Single substitutions in a minibinder against a CBS domain-containing protein

The starting design was a 94-residue minibinder, modelled with its first helix lying across helices and loops of the target, a CBS domain-containing protein. Every structure and change in binding described here was predicted, not measured.

Target sequence: MRILAKDLMTKDPVTISQEASVKRAVEVMLKRNVGSLLVVEKDEIVGIITEKDIISKVVRYAKDPRKVKVKNIMTKKLITIHPTADIYEIAKVMSEKNVRRLPVCEGNKLLGLVTEKDILKFAPSVIYILSERIKIRKRKRKRSSSGQLGICEICGNYSDNLREYKGMLICEYCFDLVK

Starting binder sequence: MSEKKISDRARLALYLFYYDLIEVFGEELAKKVAEEVAEFVKRRLERGLPVTISMLKFLLEYLLRKYGTGKPVKPDLDKMAEYVRKAVEEIENQ

Predicted complex (target, then binder):
């Protein structure tokens, strides 16, 4: 059973126009309690603006937030994910690109948003494994948990609780289903 | 607050508040007014006392009377208080 980006995503992510002021962007962030906004025009994603961008590009230089537009400071180089990407591909992209949020897009059309928290609900061990691979050059790791980590031979999903059954390593779900 | 790490969200709320102060009081007085608001908040937080929107609005009304604006700007005290309240919320949740 594969968990796809379209299954995990929030379908109505918080957005803003590139023509909006930074003041308006901050007001939306405060009201909606979010740290970033997807910048859209006519249903197409054109960028992302974050609290850190506003701090570094507006607050640091004491610019009037009413006189700066989102388009002047937004990040245009978007890393997105296809709605059919599975949870492992999503985790890999987040780790490799060092991002915690991925817009789910088909072409330039914004369909939704997947976050690091969404992935942690379903496969926390996947995040741990990928983080340890990135840190592998340090070689100062703690012993992993007692459970077996790996891919279930029946369903292909990652599990941190694989068990041996009839010469196979299978996850709890598949074991319960077959037994 | 001087030694505590203030979240980006709180910093942005206070940034919007400060620009509203500049619009109402002018750049020189805005710094002084901001310091008085910060001191009010600091004293209440150190004592574990609440900082409510109605208290902040009352303080802002007092400061408008104390310093006078000299400008025909009618401030949105509700919004200004909300910015400060949001920053306080972020501090309380640390």
């Amino acid at each position: 059973m594969r968990i796809l980006a379209k299954d995990l995503m929030t379908k109505d992510p918080v957005t803003i126009s590139q023509e909006a002021s930074v003041k308006r962007a901050v007001e939306v962030m405060l009201k909606r309690n979010v740290g970033s906004l997807l910048v859209v025009e006519k249903d197409e994603i054109v960028g992302i603006i974050t609290e850190k961008d506003i701090i570094s590009k507006v607050v640091r230089y004491a610019k009037d937030p009413r006189k700066v537009k989102v388009k002047n400071i937004m990040t245009k180089k978007l890393i997105t994910i296809h709605p059919t990407a599975d949870i492992y591909e999503i985790a890999k992209v987040m780790s490799e690109k060092n991002v915690r949020r991925l817009p789910v897009c088909e072409g330039n059309k914004l369909l939704g948003l997947v976050t690091e928290k969404d992935i942690l609900k379903f496969a926390p061990s996947v995040i741990y494994i990928l983080s340890e691979r990135i840190k592998i050059r340090k070689r100062k790791r703690k012993r992993s948990s007692s459970g077996q980590l790996g891919i279930c031979e029946i369903c292909g999903n990652y599990s941190d609780n694989l068990r041996e059954y009839k010469g196979m390593l299978i996850c709890e779900y598949c074991f319960d289903l077959v037994k | 607050m001087s030694e505590k790490k203030i979240s980006d969200r709180a910093r942005l709320a206070l940034y919007l508040f400060y620009y509203d102060l500049i619009e109402v009081f002018g750049e020189e007085l805005a710094k002084k007014v901001a310091e008085e608001v910060a001191e009010f908040v600091k004293r209440r937080l150190e004592r574990g006392l609440p900082v409510t929107i109605s208290m902040l609005k009352f303080l802002l009304e007092y400061l408008l009377r104390k310093y006078g604006t000299g400008k025909p700007v009618k401030p949105d005290l509700d919004k200004m208080a909300e910015y400060v309240r949001k920053a306080v919320e972020e501090i309380e949740n640390q």

On binder helix 1, L12, A13, Y15 and L16 met a largely nonpolar target surface that included V26, L30, I55, V59 and P65. Binder D8, R9 and R11 lay at one end of this stretch, and Y19, D20 and E23 at the other. From helix 4, K79, Y83 and K86 reached the target around E27 and L30.

1. The variant with D to I at position 8 was built from the starting design and was predicted to bind far more weakly. In helix 1, D8 had formed a salt bridge with target K52 and touched I55, close to the like-charged E51. Isoleucine packed against all three but could not form the bridge, and binder Y15 lost contact with target A62. Removing the charge repulsion apparently did not compensate.

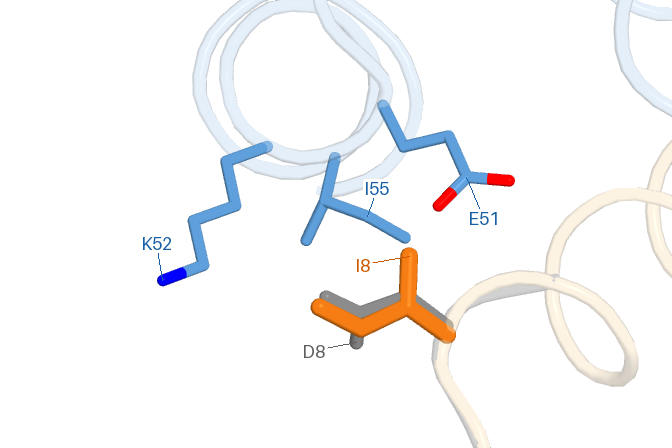
D to I at position 8, with the old binder laid onto the new pose, showing the old side chain in gray, the new in orange, and target E51, K52 and I55 in blue. Each close-up shows one of several predicted models, with close polar atoms joined by dashes; a bond that most other predictions lack is treated as absent in the text.

2. The substitution of D to E at position 8 sharply reduced predicted affinity. Glutamate touched target E51, K52 and I55, retaining the repulsion from E51 without the bridge to K52. Together with the isoleucine result, this suggested that the short reach of aspartate mattered, and that charge alone was insufficient.

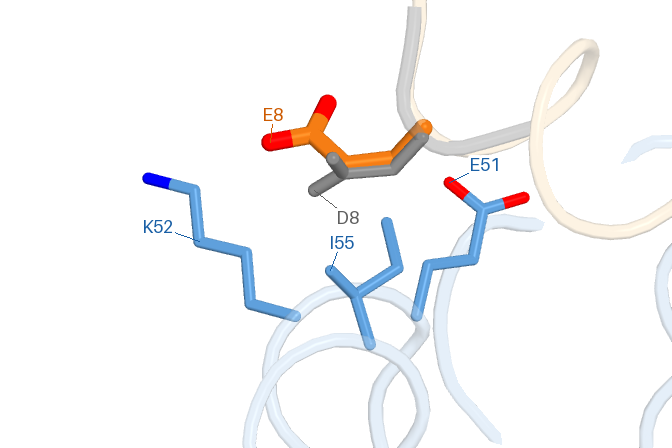
D to E at position 8 beside target E51, K52 and I55, with the old binder laid onto the new pose.

3. For R to I at position 9, the direction of predicted binding was steeply downward. This helix 1 arginine had packed against target L30, hydrogen-bonded to N33 and the V34 backbone, and formed a salt bridge with E51. Isoleucine could supply none of those polar interactions, which may explain why no reliable pose emerged.

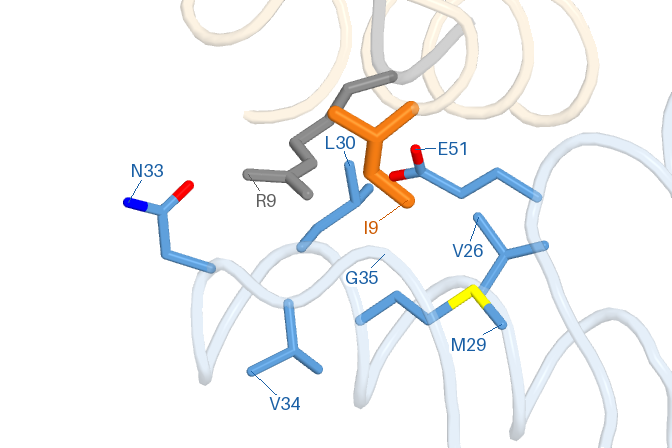
R to I at position 9, laid onto the earlier pose near target L30, N33, V34 and E51.

4. The outcome of Y to W at position 83 was a large loss of predicted binding. From helix 4, tyrosine had hydrogen-bonded to target E27 and rested on L30. The variant could not be placed with confidence; the missing hydroxyl and the bulkier ring were both plausible causes.

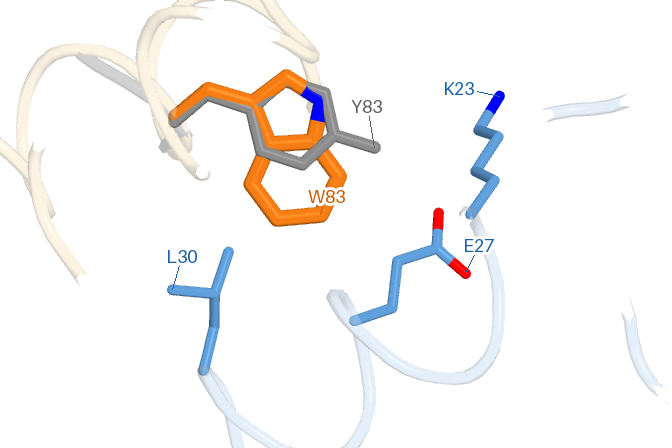
Y to W at position 83, laid onto the earlier pose near target K23, E27 and L30.

5. Built from the running best, the variant with R to Q at position 9 was predicted to be much the weaker binder. Its placement was uncertain. Glutamine could still offer hydrogen bonds but, being shorter and neutral, probably could not replace the arginine's links to target N33, V34 and E51.

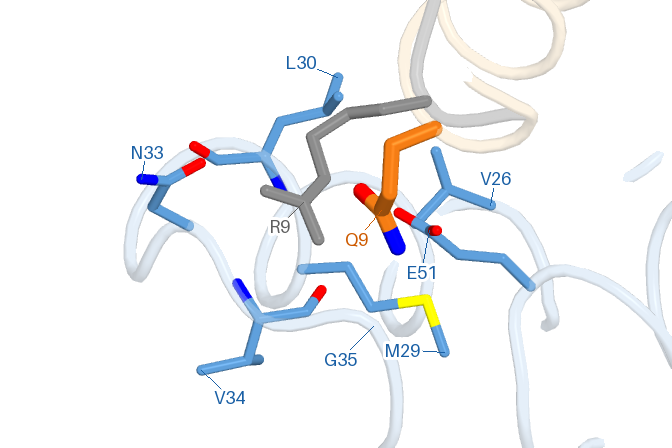
R to Q at position 9, laid onto the earlier pose near target L30, N33, V34 and E51.

6. The substitution of L to F at position 16 greatly lowered computed affinity. Leucine had fitted against target K23, V26 and P65 from helix 1. Phenylalanine was also nonpolar yet gave no dependable pose, suggesting that the site had little room for a rigid ring.

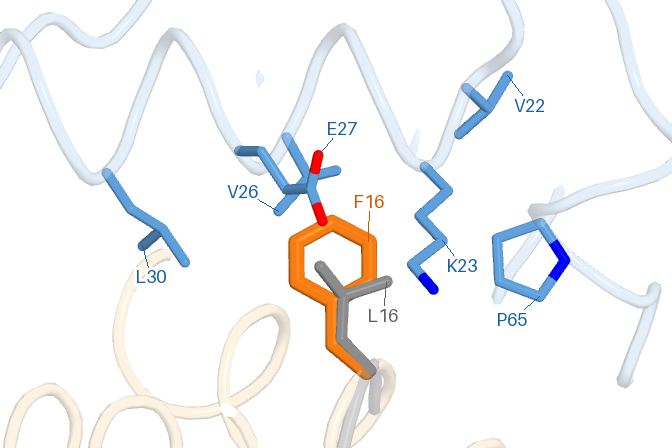
L to F at position 16, laid onto the earlier pose near target K23, V26 and P65.

7. With Y to V at position 15, predicted binding moved sharply downward. The helix 1 tyrosine had covered target V59, A62 and P65 and hydrogen-bonded to the K63 backbone. In a shifted pose, valine met target I127 instead. Binder D8 left target K52 and I55 for E116 and K117, and binder R9 lost target L30. Valine was probably too small to hold the original site.

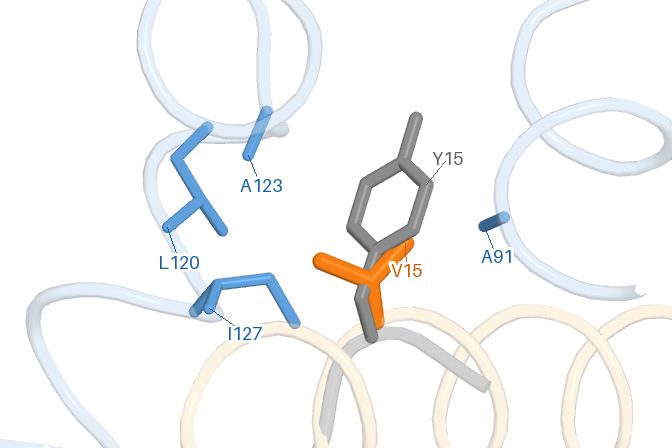
Y to V at position 15 beside target A91, L120, A123 and I127, with the old binder laid onto the new pose.

8. The result of E to Y at position 23 was a large loss of modelled binding. Glutamate in helix 1 had formed a salt bridge with target R66. Tyrosine found no consistent partner and the binder adopted a different pose, so the charge pair may have helped to position the helix.

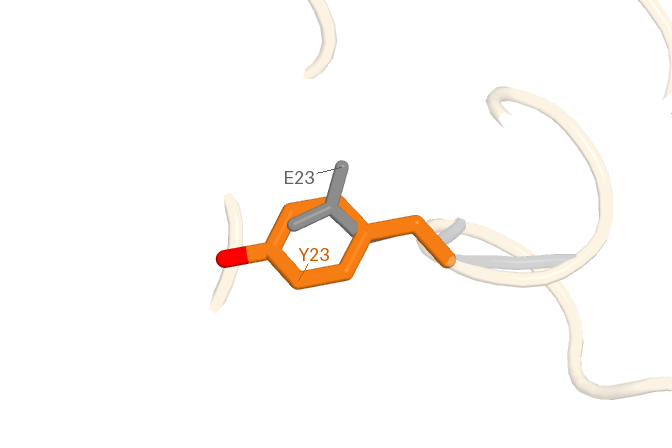
E to Y at position 23, with the old binder laid onto the new pose and no target residue near enough to draw.

9. The variant carrying Y to D at position 15 was expected to bind far more weakly than the running best. No trustworthy pose was obtained. Like valine, aspartate presumably could not span target V59, A62 and P65 to reach the K63 backbone, and it also brought charge to a nonpolar patch.

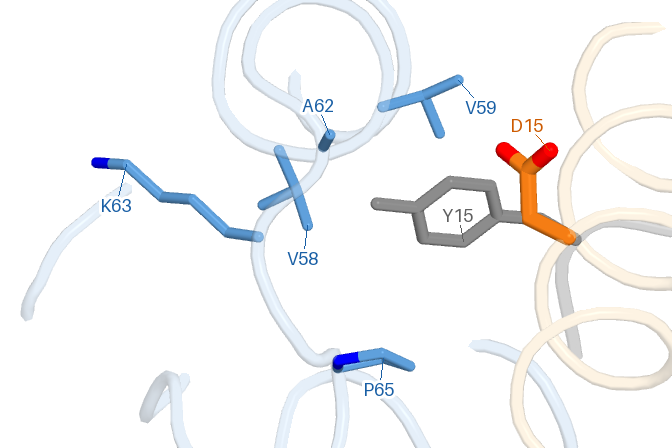
Y to D at position 15, laid onto the earlier pose near target V59, A62, K63 and P65.

10. The substitution of L to V at position 12 reduced predicted affinity. Leucine, midway along the helix 1 interface, had nestled among target V26, E51, I54 and I55. The variant sat differently, with valine against target A91, E116 and L120. The shorter side chain likely underfilled the original site.

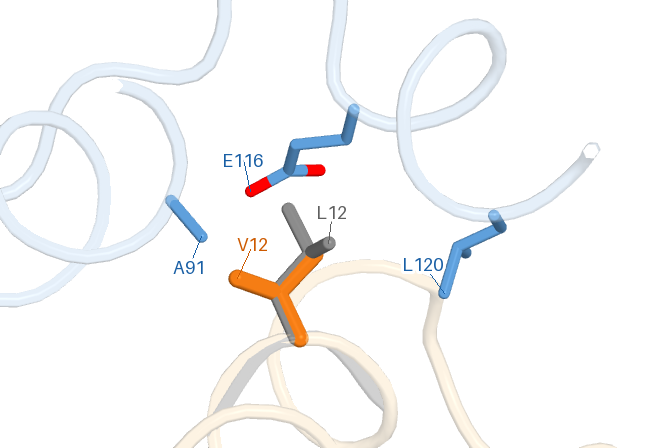
L to V at position 12 beside target A91, E116 and L120, with the old binder laid onto the new pose.

11. For D to T at position 20, the direction of computed binding was downward. Aspartate in helix 1 had paired with target K23, whereas threonine only grazed target Y88 in a different pose. Loss of the salt bridge was a plausible cause.

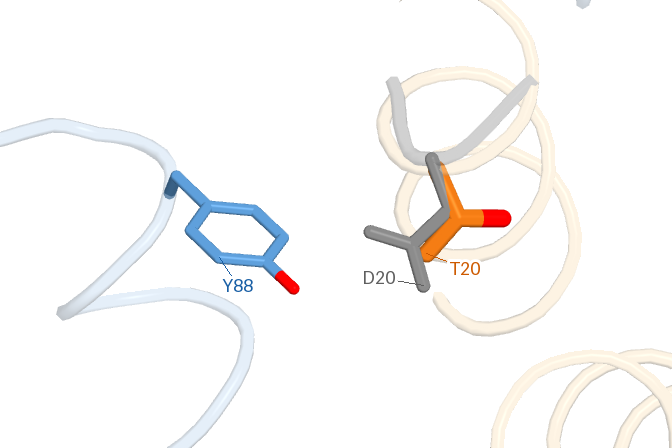
D to T at position 20 beside target Y88, with the old binder laid onto the new pose.

12. The outcome of L to H at position 12 was a large predicted loss of binding. The variant's position on the target was unresolved. A polar ring probably suited target V26, I54 and I55 poorly; with the valine result, this pointed to a need for both the length and the nonpolar character of leucine.

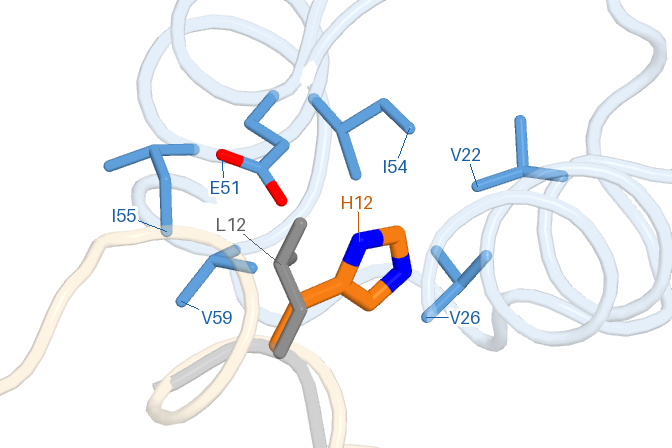
L to H at position 12, laid onto the earlier pose near target V26, E51, I54 and I55.

13. The variant with R to Q at position 11 was built from the running best and was predicted to be the stronger binder. Both side chains packed against target I55 from helix 1, so the contacts did not explain the gain. The substitution, which removed a positive charge, was carried forward in the new running best.

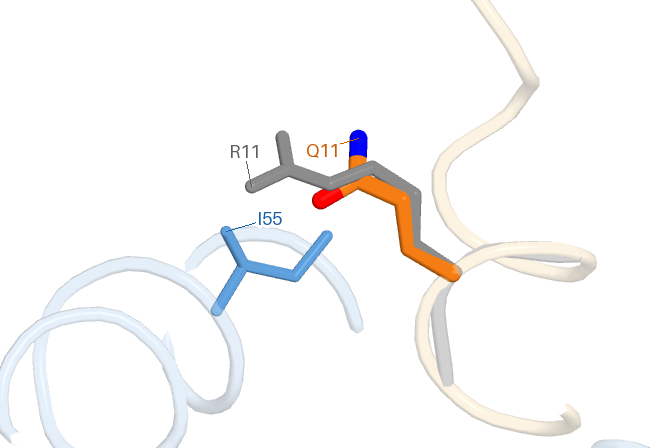
R to Q at position 11 beside target I55.

14. The substitution of Y to F at position 83 lowered predicted affinity relative to the new running best. The ring still lay against target L30, but the hydrogen bond to E27 was gone and the pose shifted. Since tryptophan also lacked the hydroxyl, both results implied a role for that group.

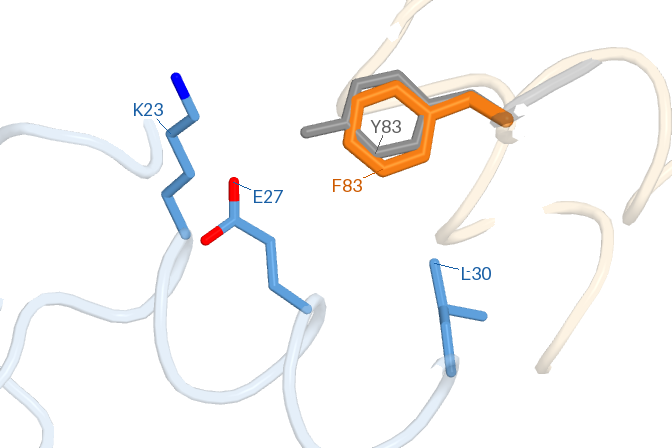
Y to F at position 83 beside target K23, E27 and L30.

15. With R to P at position 9, modelled binding fell steeply. No reliable placement was found. Like isoleucine and glutamine, proline lacked the charge and reach that had engaged target E51, N33 and V34, and it may also have distorted helix 1.

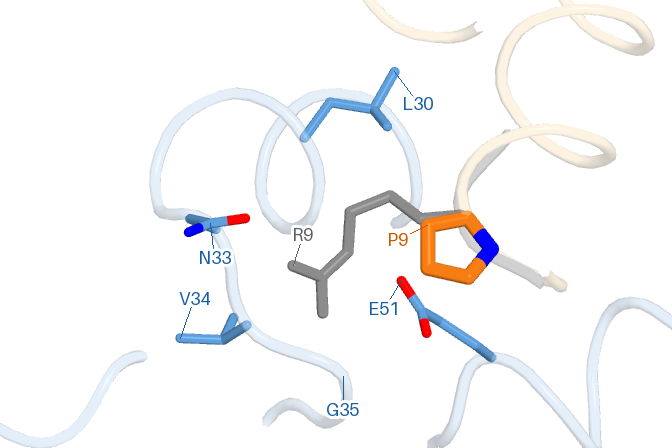
R to P at position 9, laid onto the earlier pose near target L30, N33, V34 and E51.

16. The outcome of Y to V at position 15, now alongside binder Q11, was again a large loss of predicted binding. This time the pose was uncertain. The likely cost remained the ring's packing against target V59, A62 and P65, and its hydrogen bond to the K63 backbone.

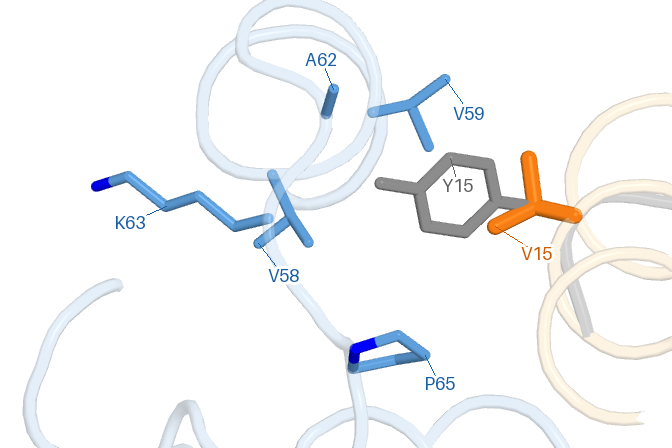
Y to V at position 15, laid onto the earlier pose near target V59, A62, K63 and P65.

17. Built from the running best, the variant with Y to W at position 19 was computed to be the stronger binder. The helix 1 tyrosine had hydrogen-bonded to the backbone of target A62 and touched D64 and P65. In a shifted pose, tryptophan gave up that bond and lay along K63, D64 and P65. Broader coverage of this loop may have outweighed the lost bond. W19 joined Q11 in the running best.

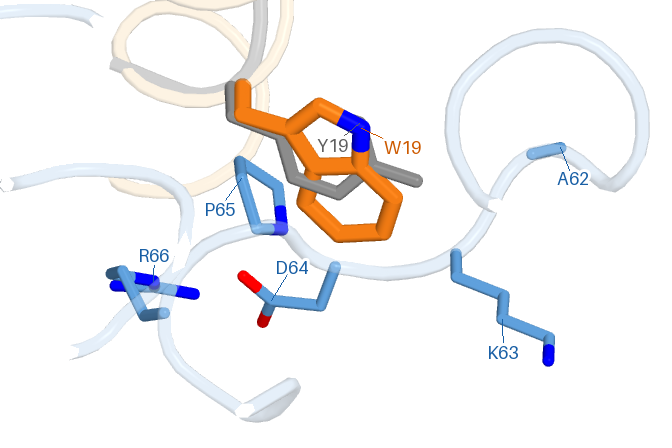
Y to W at position 19 beside target A62, K63, D64, P65 and R66.

18. The substitution of K to R at position 5 was roughly neutral for predicted affinity. Neither side chain made lasting contact with the target from this binder loop position, consistent with the lack of effect. K5 was retained.

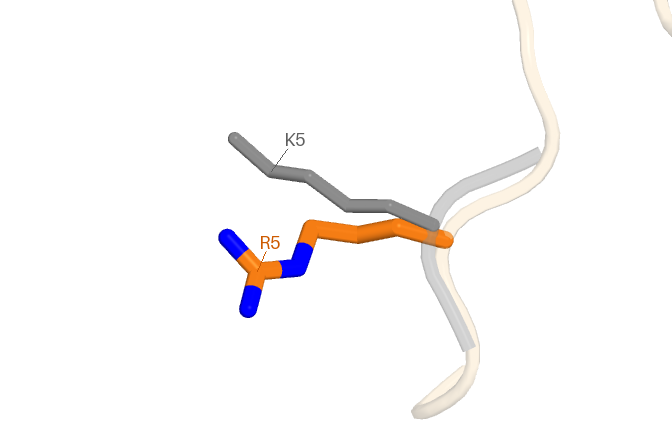
K to R at position 5, with the old binder laid onto the new pose and no target residue near enough to draw.

The best design overall combined R to Q at position 11 with Y to W at position 19. It was predicted to bind far better than the starting design, and its interface was modelled with confidence.

Final binder sequence: MSEKKISDRAQLALYLFYWDLIEVFGEELAKKVAEEVAEFVKRRLERGLPVTISMLKFLLEYLLRKYGTGKPVKPDLDKMAEYVRKAVEEIENQ

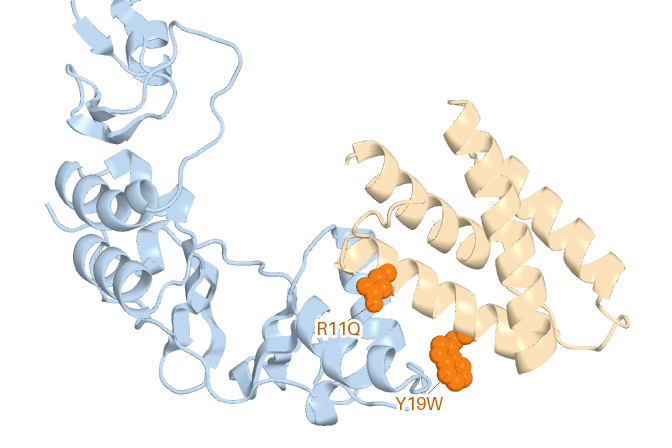
The whole final complex, with the target in pale blue, the binder in pale orange, and the substituted side chains Q11 and W19 as orange spheres.

Against this target, the predictions favored a binder helix with a closely fitted nonpolar center: leucine at position 12 against target V26, I54 and I55, and leucine at 16 against V26 and P65. Along the target loop from A62 to P65 they favored large aromatics, with tyrosine at 15 supplying a hydrogen bond to the backbone and tryptophan at 19 a broad ring.

Around that center, they favored arginine at 9 for target N33, V34 and E51, acidic residues at 20 and 23 for target K23 and R66, and a tyrosine hydroxyl at 83 for target E27. Glutamine was preferred to arginine at 11. Aspartate was the best residue tried at 8, although its bridge to target K52 was absent from the final model and may not fully explain that preference. The predictions argued against shrinking residues 12 or 15, putting a polar ring at 12 or a bulkier one at 16, removing the hydroxyl at 83, and neutralizing the paired charges at 9, 20 and 23.